The binder covers a surface of loops, helices and strands on an SCP-like extracellular protein from Cyanophyceae, a patch that mixes aromatic rings with polar and charged side chains. Nothing here is measured: all structures and outcomes are computed predictions.

Target sequence: MDLVQQVIALTNNERAKHGLRALQWNEQLFKAAQGHSQNMAHGDFFEHGDPVKRAKDQGYPSSFVGENIAAGRPTPEGVVEQWLNSPGHRANILNSDYTEIGVGHYYLENDPGRYQYKHYWTQVFGKR

Starting minibinder, 93 residues: QRRGVIVQHRGRRYRVTPAAIDEAVRDARRNPGPNGVYAANVVVEEIDLRTGRRRLINVDMPAEDPNGDDDAALAAELRRRLRRILRRLARRR

In silico complex, binder last:
């Protein structure tokens, strides 16, 4: 199971503990998330920007979009644990209104950036 | 000084309570990044003044605290970055 699929599985495992529906993988949200992880890595920044616009640019039909980002953690378990221990991130993961998910990950082995995170993660949630 | 952040432009208001800043500092401490740089997250209340609708959004940002032991300095940096980010969000609306 690749790293992106592991993040989705861990996210849905936690949602199941709270009686929430599993989020369905969506290709448009995945492309938005992957592109953002790549952009943060190559552009040396760590900010959301406009996740609704990124999803719409990939053809996602709704503006009901949420996003978690993280940097520095090398593993799916580590990043999901970090988000669940962060109230704002946790609220996105456990939001009952979302139905779909996309996750991106980008690894920059020799990260020349100021922060040298190396690992950039983006988790995008949606409701059609 | 334990203060929140309020940013308002046209029909949007963003509010961050002092408690939300304190929690963001604790969150950053739980998840230290490399080289004394934190991946911080702050919960922000977004208010559409035209409709009265409110929602919570989260805002992620880097925050630097190389020694990892000055919570007041970290809180001040979070407030400064939040004002910049929220002003940009408010202008897009």
């Amino acid at each position: 199971m690749d790293l992106v699929q592991q993040v989705i599985a861990l996210t849905n495992n936690e949602r199941a503990k709270h009686g929430l529906r599993a989020l369905q993988w969506n290709e448009q949200l995945f492309k938005a998330a992957q592109g953002h992880s790549q952009n943060m890595a190559h552009g040396d920044f760590f900010e959301h920007g406009d996740p609704v616009k990124r999803a719409k640019d990939q053809g996602y039909p709704s503006s009901f979009v949420g996003e978690n980002i993280a940097a520095g953690r090398p593993t799916p378990e580590g990043v999901v644990e970090q988000w669940l221990n962060s109230p704002g991130h946790r609220a996105n993961i456990l939001n009952s209104d979302y139905t779909e998910i996309g996750v991106g990950h980008y690894y920059l082995e020799n990260d020349p950036g100021r922060y040298q995170y190396k690992h950039y993660w983006t988790q995008v949630f949606g409701k059609r | 000084q334990r203060r929140g952040v309020i940013v308002q432009h046209r029909g949007r208001r963003y509010r961050v309570t002092p408690a939300a800043i304190d929690e963001a500092v604790r969150d950053a401490r739980r998840n230290p990044g490399p080289n004394g740089v934190y991946a911080a997250n702050v919960v922000v209340e977004e208010i559409d003044l035209r409709t009265g609708r409110r929602r919570l959004i989260n805002v992620d940002m880097p925050a630097e605290d190389p020694n990892g032991d000055d919570d007041a300095a970290l809180a001040a940096e979070l407030r400064r970055r939040l004002r910049r980010i929220l002003r940009r969000l408010a202008r897009r609306r």

Each trial makes one replacement in the template, meaning the best binder design so far.

## Trial 1: P62A

What is the predicted binding outcome of P62A? A large improvement, and the variant becomes the template.

In the binder's fourth strand, Pro62 rests against the target's Phe46 and Tyr115, while Ala62 keeps only Tyr115. Elsewhere, binder Pro34 gains target Gln116, and binder Val37 and Glu64 lose packing against target Tyr117 and Tyr115, respectively. These shifts hardly explain the gain. More plausibly, the strand benefits from losing proline, which restricts the backbone and lacks an amide hydrogen.

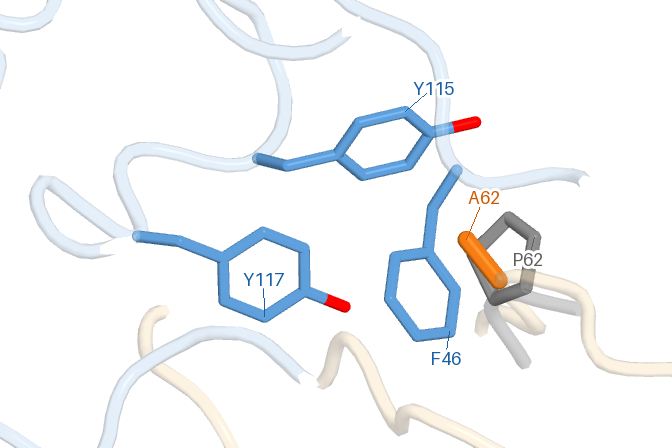
P62A, with the old side chain in gray, the new one in orange, and target Phe46, Tyr115 and Tyr117 in blue. Dashes in these pictures mark polar contacts in a single prediction; the description keeps to bonds found in a majority of the models.

## Trial 2: E64L

Can E64L be regarded as beneficial for engaging the target? No, it is predicted to be detrimental, so Glu64 stays.

This fourth-strand glutamate forms a salt bridge with the target's Arg114. Leucine has no charge to offer and finds no lasting contact, which probably accounts for the decline.

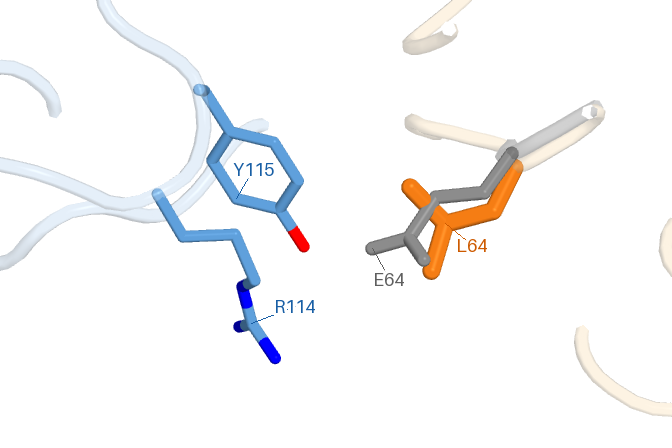
E64L beside target Arg114 and Tyr115.

## Trial 3: N58D

Is it correct to say that the N58D variant outperforms the template? No; predicted binding is on par, and the template stands.

Both side chains lie against target Gly88 from the fourth strand. Aspartate adds a hydrogen bond to target Asn92, and binder Asn41 gains one to the Gly88 backbone. Such bonds may merely repay the cost of taking polar groups out of water.

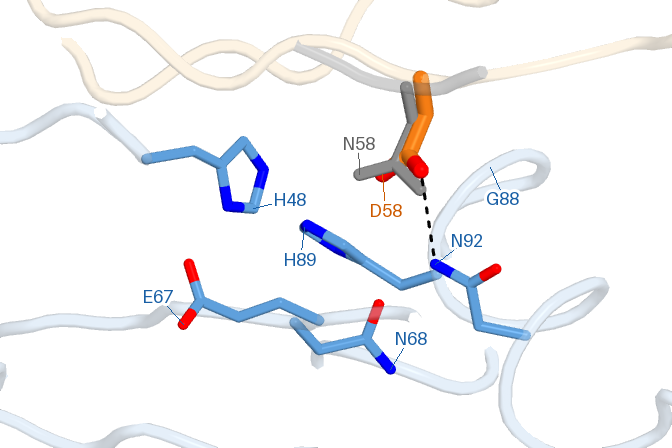
N58D with target His48, Gly88, His89 and Asn92.

## Trial 4: A62L

True or false: with A62L, the binder no longer binds as well as the template. False; it is predicted to bind about as well, and Ala62 is kept.

Leucine reaches the target's Phe46 and Tyr117 as well as Tyr115. However, binder Pro34 parts from target Gln116 and Tyr117, and binder Ile85 from target Glu47, so gains and losses may cancel.

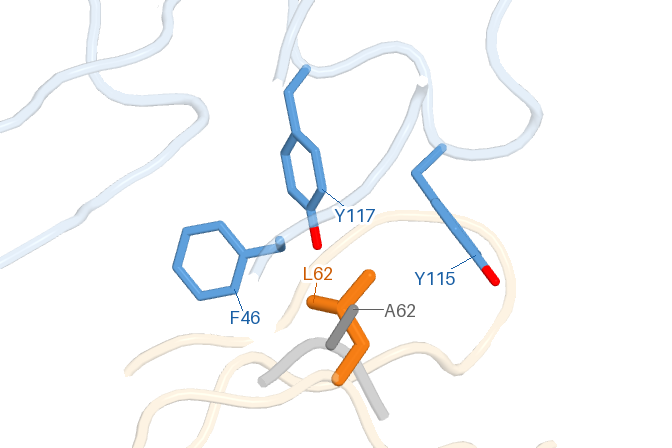
A62L among target Phe46, Tyr115 and Tyr117.

## Trial 5: A62M

What does A62M do to predicted binding? There is no meaningful shift, and the template is unchanged.

Flexible methionine meets the same aromatic rings as leucine. Target His48 gains a hydrogen bond with binder Asn58 and loses one with the backbone of binder Asp60. Since alanine, leucine and methionine fare alike, removing proline seems more important here than adding bulk.

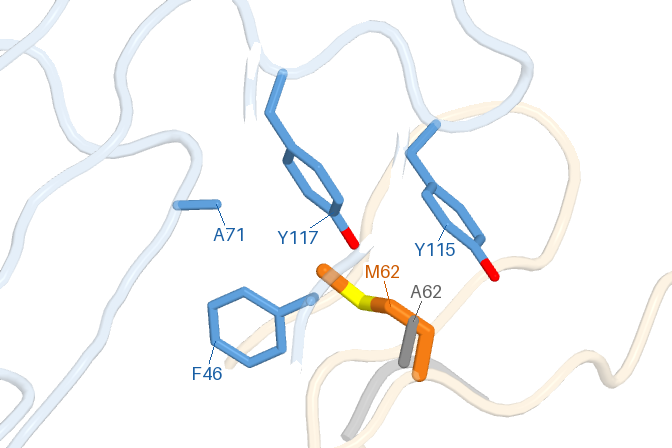
A62M with target Phe46, Ala71, Tyr115 and Tyr117.

## Trial 6: D60T

Does D60T help the binder engage the target? No, it is predicted to be highly detrimental and is dropped.

Asp60, in the fourth strand, nestles among the target's Phe46, His48, Ile69 and His89, hydrogen bonding to both histidines. With threonine, no reliable bound arrangement emerges. Its branch next to the backbone may crowd this site, though there are no new contacts to confirm that.

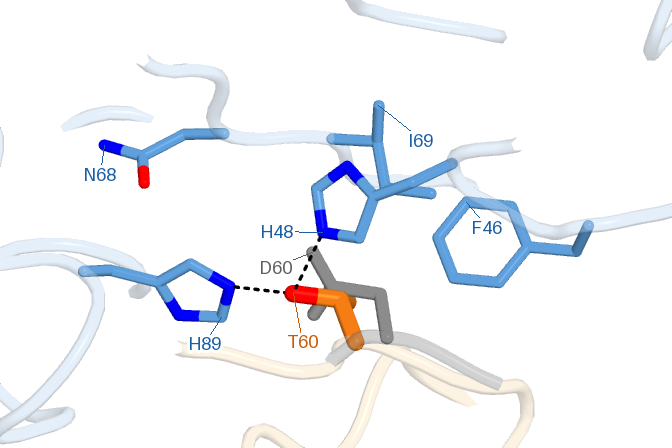
D60T amid target Phe46, His48, Ile69 and His89.

## Trial 7: A72E

Is it fair to say that the A72E variant outbinds the template? No; the two are predicted to perform alike, so Ala62's neighbors and the rest of the template, including Ala72, stay as they are.

Position 72 lies in the binder's second helix, where neither residue makes steady contact with the target. A new charge seems to be tolerated away from the interface.

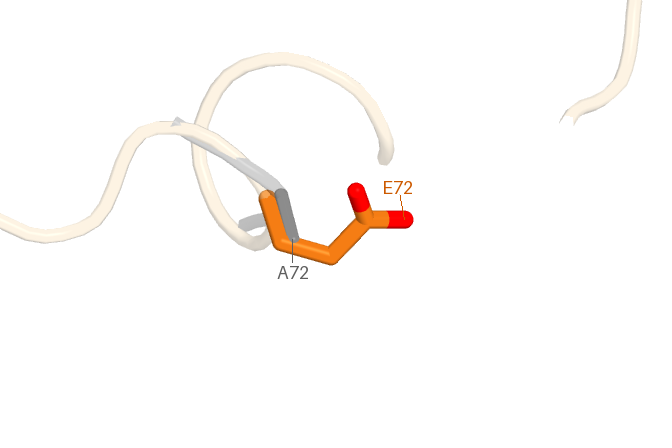
A72E, with no target residue near enough to draw.

## Trial 8: I85K

True or false: I85K leaves the binder weaker than the template. True; predicted binding is far weaker, and Ile85 remains.

From the second helix, isoleucine leans on the target's Glu47. Lysine trades that packing for a salt bridge, while binder Arg92 loses its hydrogen bond to the backbone of target Gly49. Pairing charges appears to be a poor substitute for close packing here.

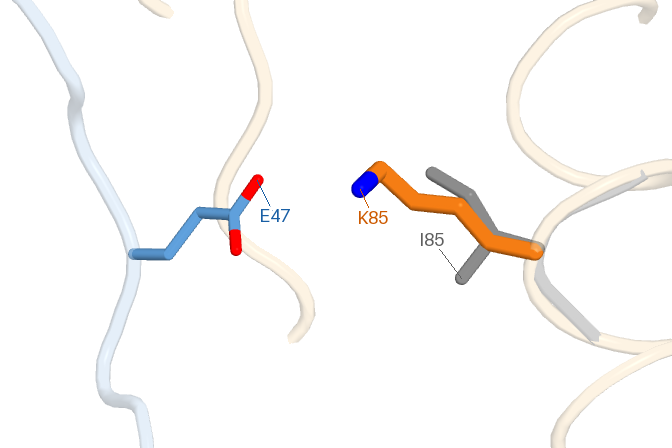
I85K and target Glu47, with the old binder overlaid on the new pose.

## Trial 9: D60R

What outcome is computed for D60R? A large reduction in predicted binding, so the template keeps Asp60.

Whereas aspartate bonds to the target's His48 and His89, the arginine variant cannot be placed on the target with confidence. A long, positive side chain probably fits poorly where a short one sits so snugly.

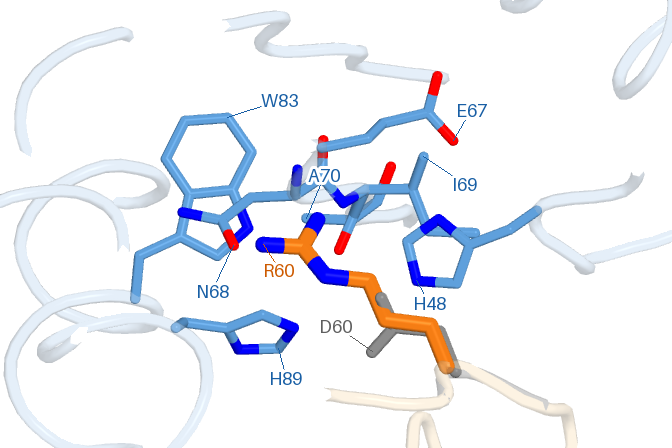
D60R laid onto the earlier design's pose, near target His48, Ile69, Trp83 and His89.

## Trial 10: V43N

Can V43N be counted as helpful? No, it lowers predicted binding and is not adopted.

Val43, in the third strand, only grazes the target's Gly88, whereas asparagine hydrogen bonds to that residue's backbone. Meanwhile, in the binder's first helix, Glu23 loses contact with target Pro87, and Arg30 loses its bond to the backbone of target Asn85. These losses may outweigh the local gain.

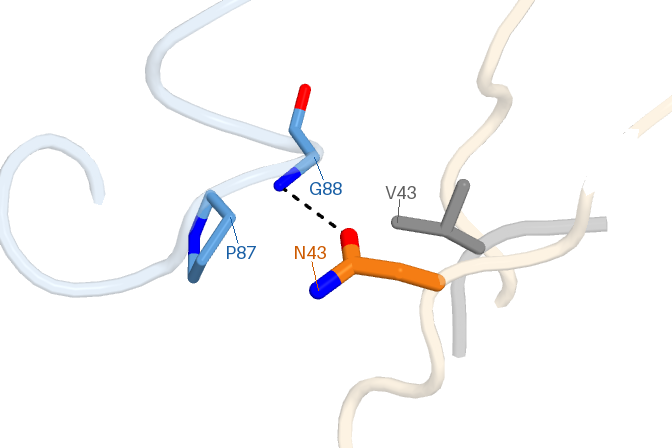
V43N next to target Pro87 and Gly88.

## Trial 11: I85R

Is it correct that the I85R variant surpasses the template? No; it is predicted to underperform, and isoleucine stays.

Arginine keeps the packing against target Glu47 and adds a salt bridge. That packing may be why it costs less than lysine. The contacts do not explain why it trails isoleucine, though another positive charge may be unwelcome beside binder Arg84 and Arg88.

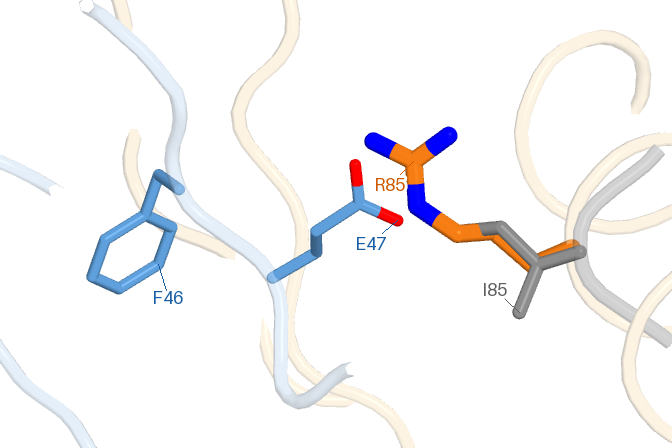
I85R alongside target Phe46 and Glu47.

## Trial 12: D60E

True or false: with D60E, binding falls below that of the template. True; predicted binding falls sharply, and the replacement is discarded.

Glutamate preserves aspartate's charge, yet the variant yields no dependable pose. The extra methylene group may carry the carboxylate past the spot where it can bond to target His48 and His89, suggesting that charge alone is insufficient.

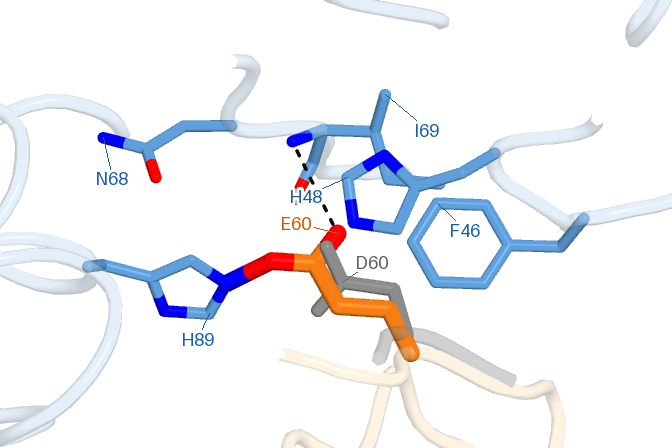
D60E with target Phe46, His48, Ile69 and His89.

## Trial 13: A39T

What is the modelled effect of A39T on binding? An improvement, which joins P62A in the template.

Ala39, in the third strand, touches the target's Phe46, and threonine extends this contact to Tyr117. Binder Arg84 also gains a salt bridge with target Glu47, while binder Asp27 loses its hydrogen bond to target Ser86. Fuller aromatic packing and threonine's preference for strands could both contribute.

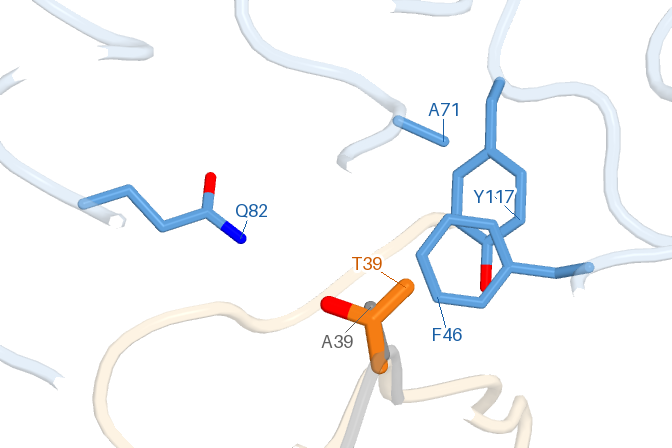
A39T near target Phe46, Ala71, Gln82 and Tyr117.

## Trial 14: E64D

Is E64D beneficial for engaging the target? No, it is predicted to be inconsequential, and Glu64 is retained.

The shorter acid still pairs with target Arg114, although binder Arg84 loses its bridge to target Glu47. Together with E64L, this suggests that charge matters more than length at position 64.

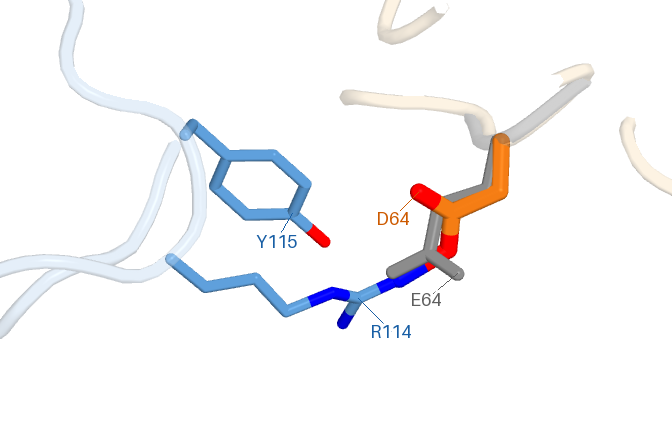
E64D beside target Arg114 and Tyr115.

## Trial 15: R92K

Is it accurate to say that the R92K variant beats the template? No; modelled binding is about equal, so Arg92 stays.

In the second helix, arginine packs and pairs its charge with target Asp50 and hydrogen bonds to the backbone of target Gly49. Lysine merely brushes both, implying that these contacts contribute little.

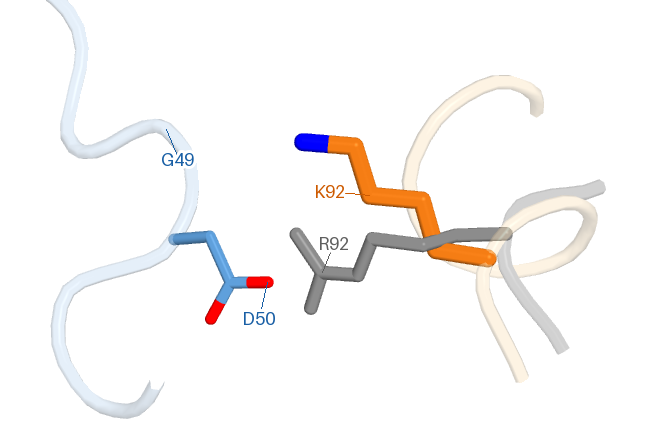
R92K with target Gly49 and Asp50.

## Trial 16: D60S

True or false: with D60S, the binder no longer holds the target as well as the template does. False; it is predicted to bind better and becomes the template.

Serine keeps the hydrogen bonds to target His48 and His89 and the packing against Phe46 and Ile69. It gives up packing against the histidines and the backbone bond to His48, while binder Asn58 gains a bond to the backbone of target Gly88. Given the threonine, arginine and glutamate results, the site seems to suit a short polar side chain without a branch beside the backbone.

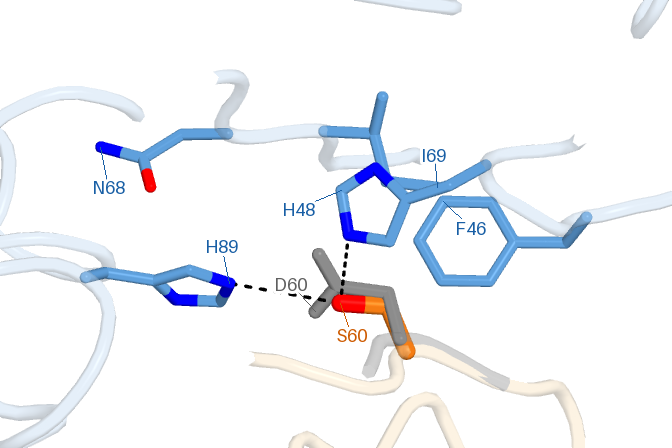
D60S amid target Phe46, His48, Ile69 and His89.

## What this target wants

The best design combines P62A, A39T and D60S, and is predicted to bind far better than the starting design, with a confidently modelled interface.

Final sequence: QRRGVIVQHRGRRYRVTPAAIDEAVRDARRNPGPNGVYTANVVVEEIDLRTGRRRLINVSMAAEDPNGDDDAALAAELRRRLRRILRRLARRR

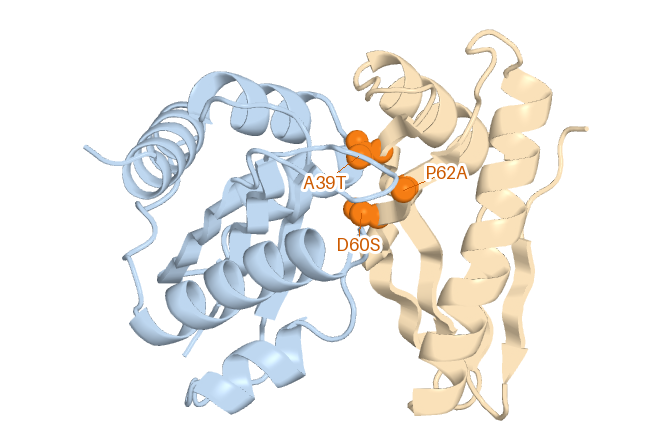
The whole final complex, with the target in pale blue, the binder in pale orange, and the A39T, D60S and P62A side chains as orange spheres.

The predictions favor an interface built on the binder's third and fourth strands. Position 60 is especially selective, preferring a small hydrogen-bonding partner for target His48 and His89, with serine the best of those tried. Against the target's Phe46, Tyr115 and Tyr117, the preferred choices are threonine at binder position 39 and alanine, leucine or methionine at 62. Around this center, the predictions favor either acid at binder position 64 for target Arg114, and nonpolar isoleucine at 85 against target Glu47.

They disfavor proline at binder position 62, long or beta-branched side chains at 60, leucine at 64, positive charge at 85 and asparagine at 43. The replacements tried at 58, 72 and 92 make little difference, and an added hydrogen bond or salt bridge does not by itself ensure stronger predicted binding.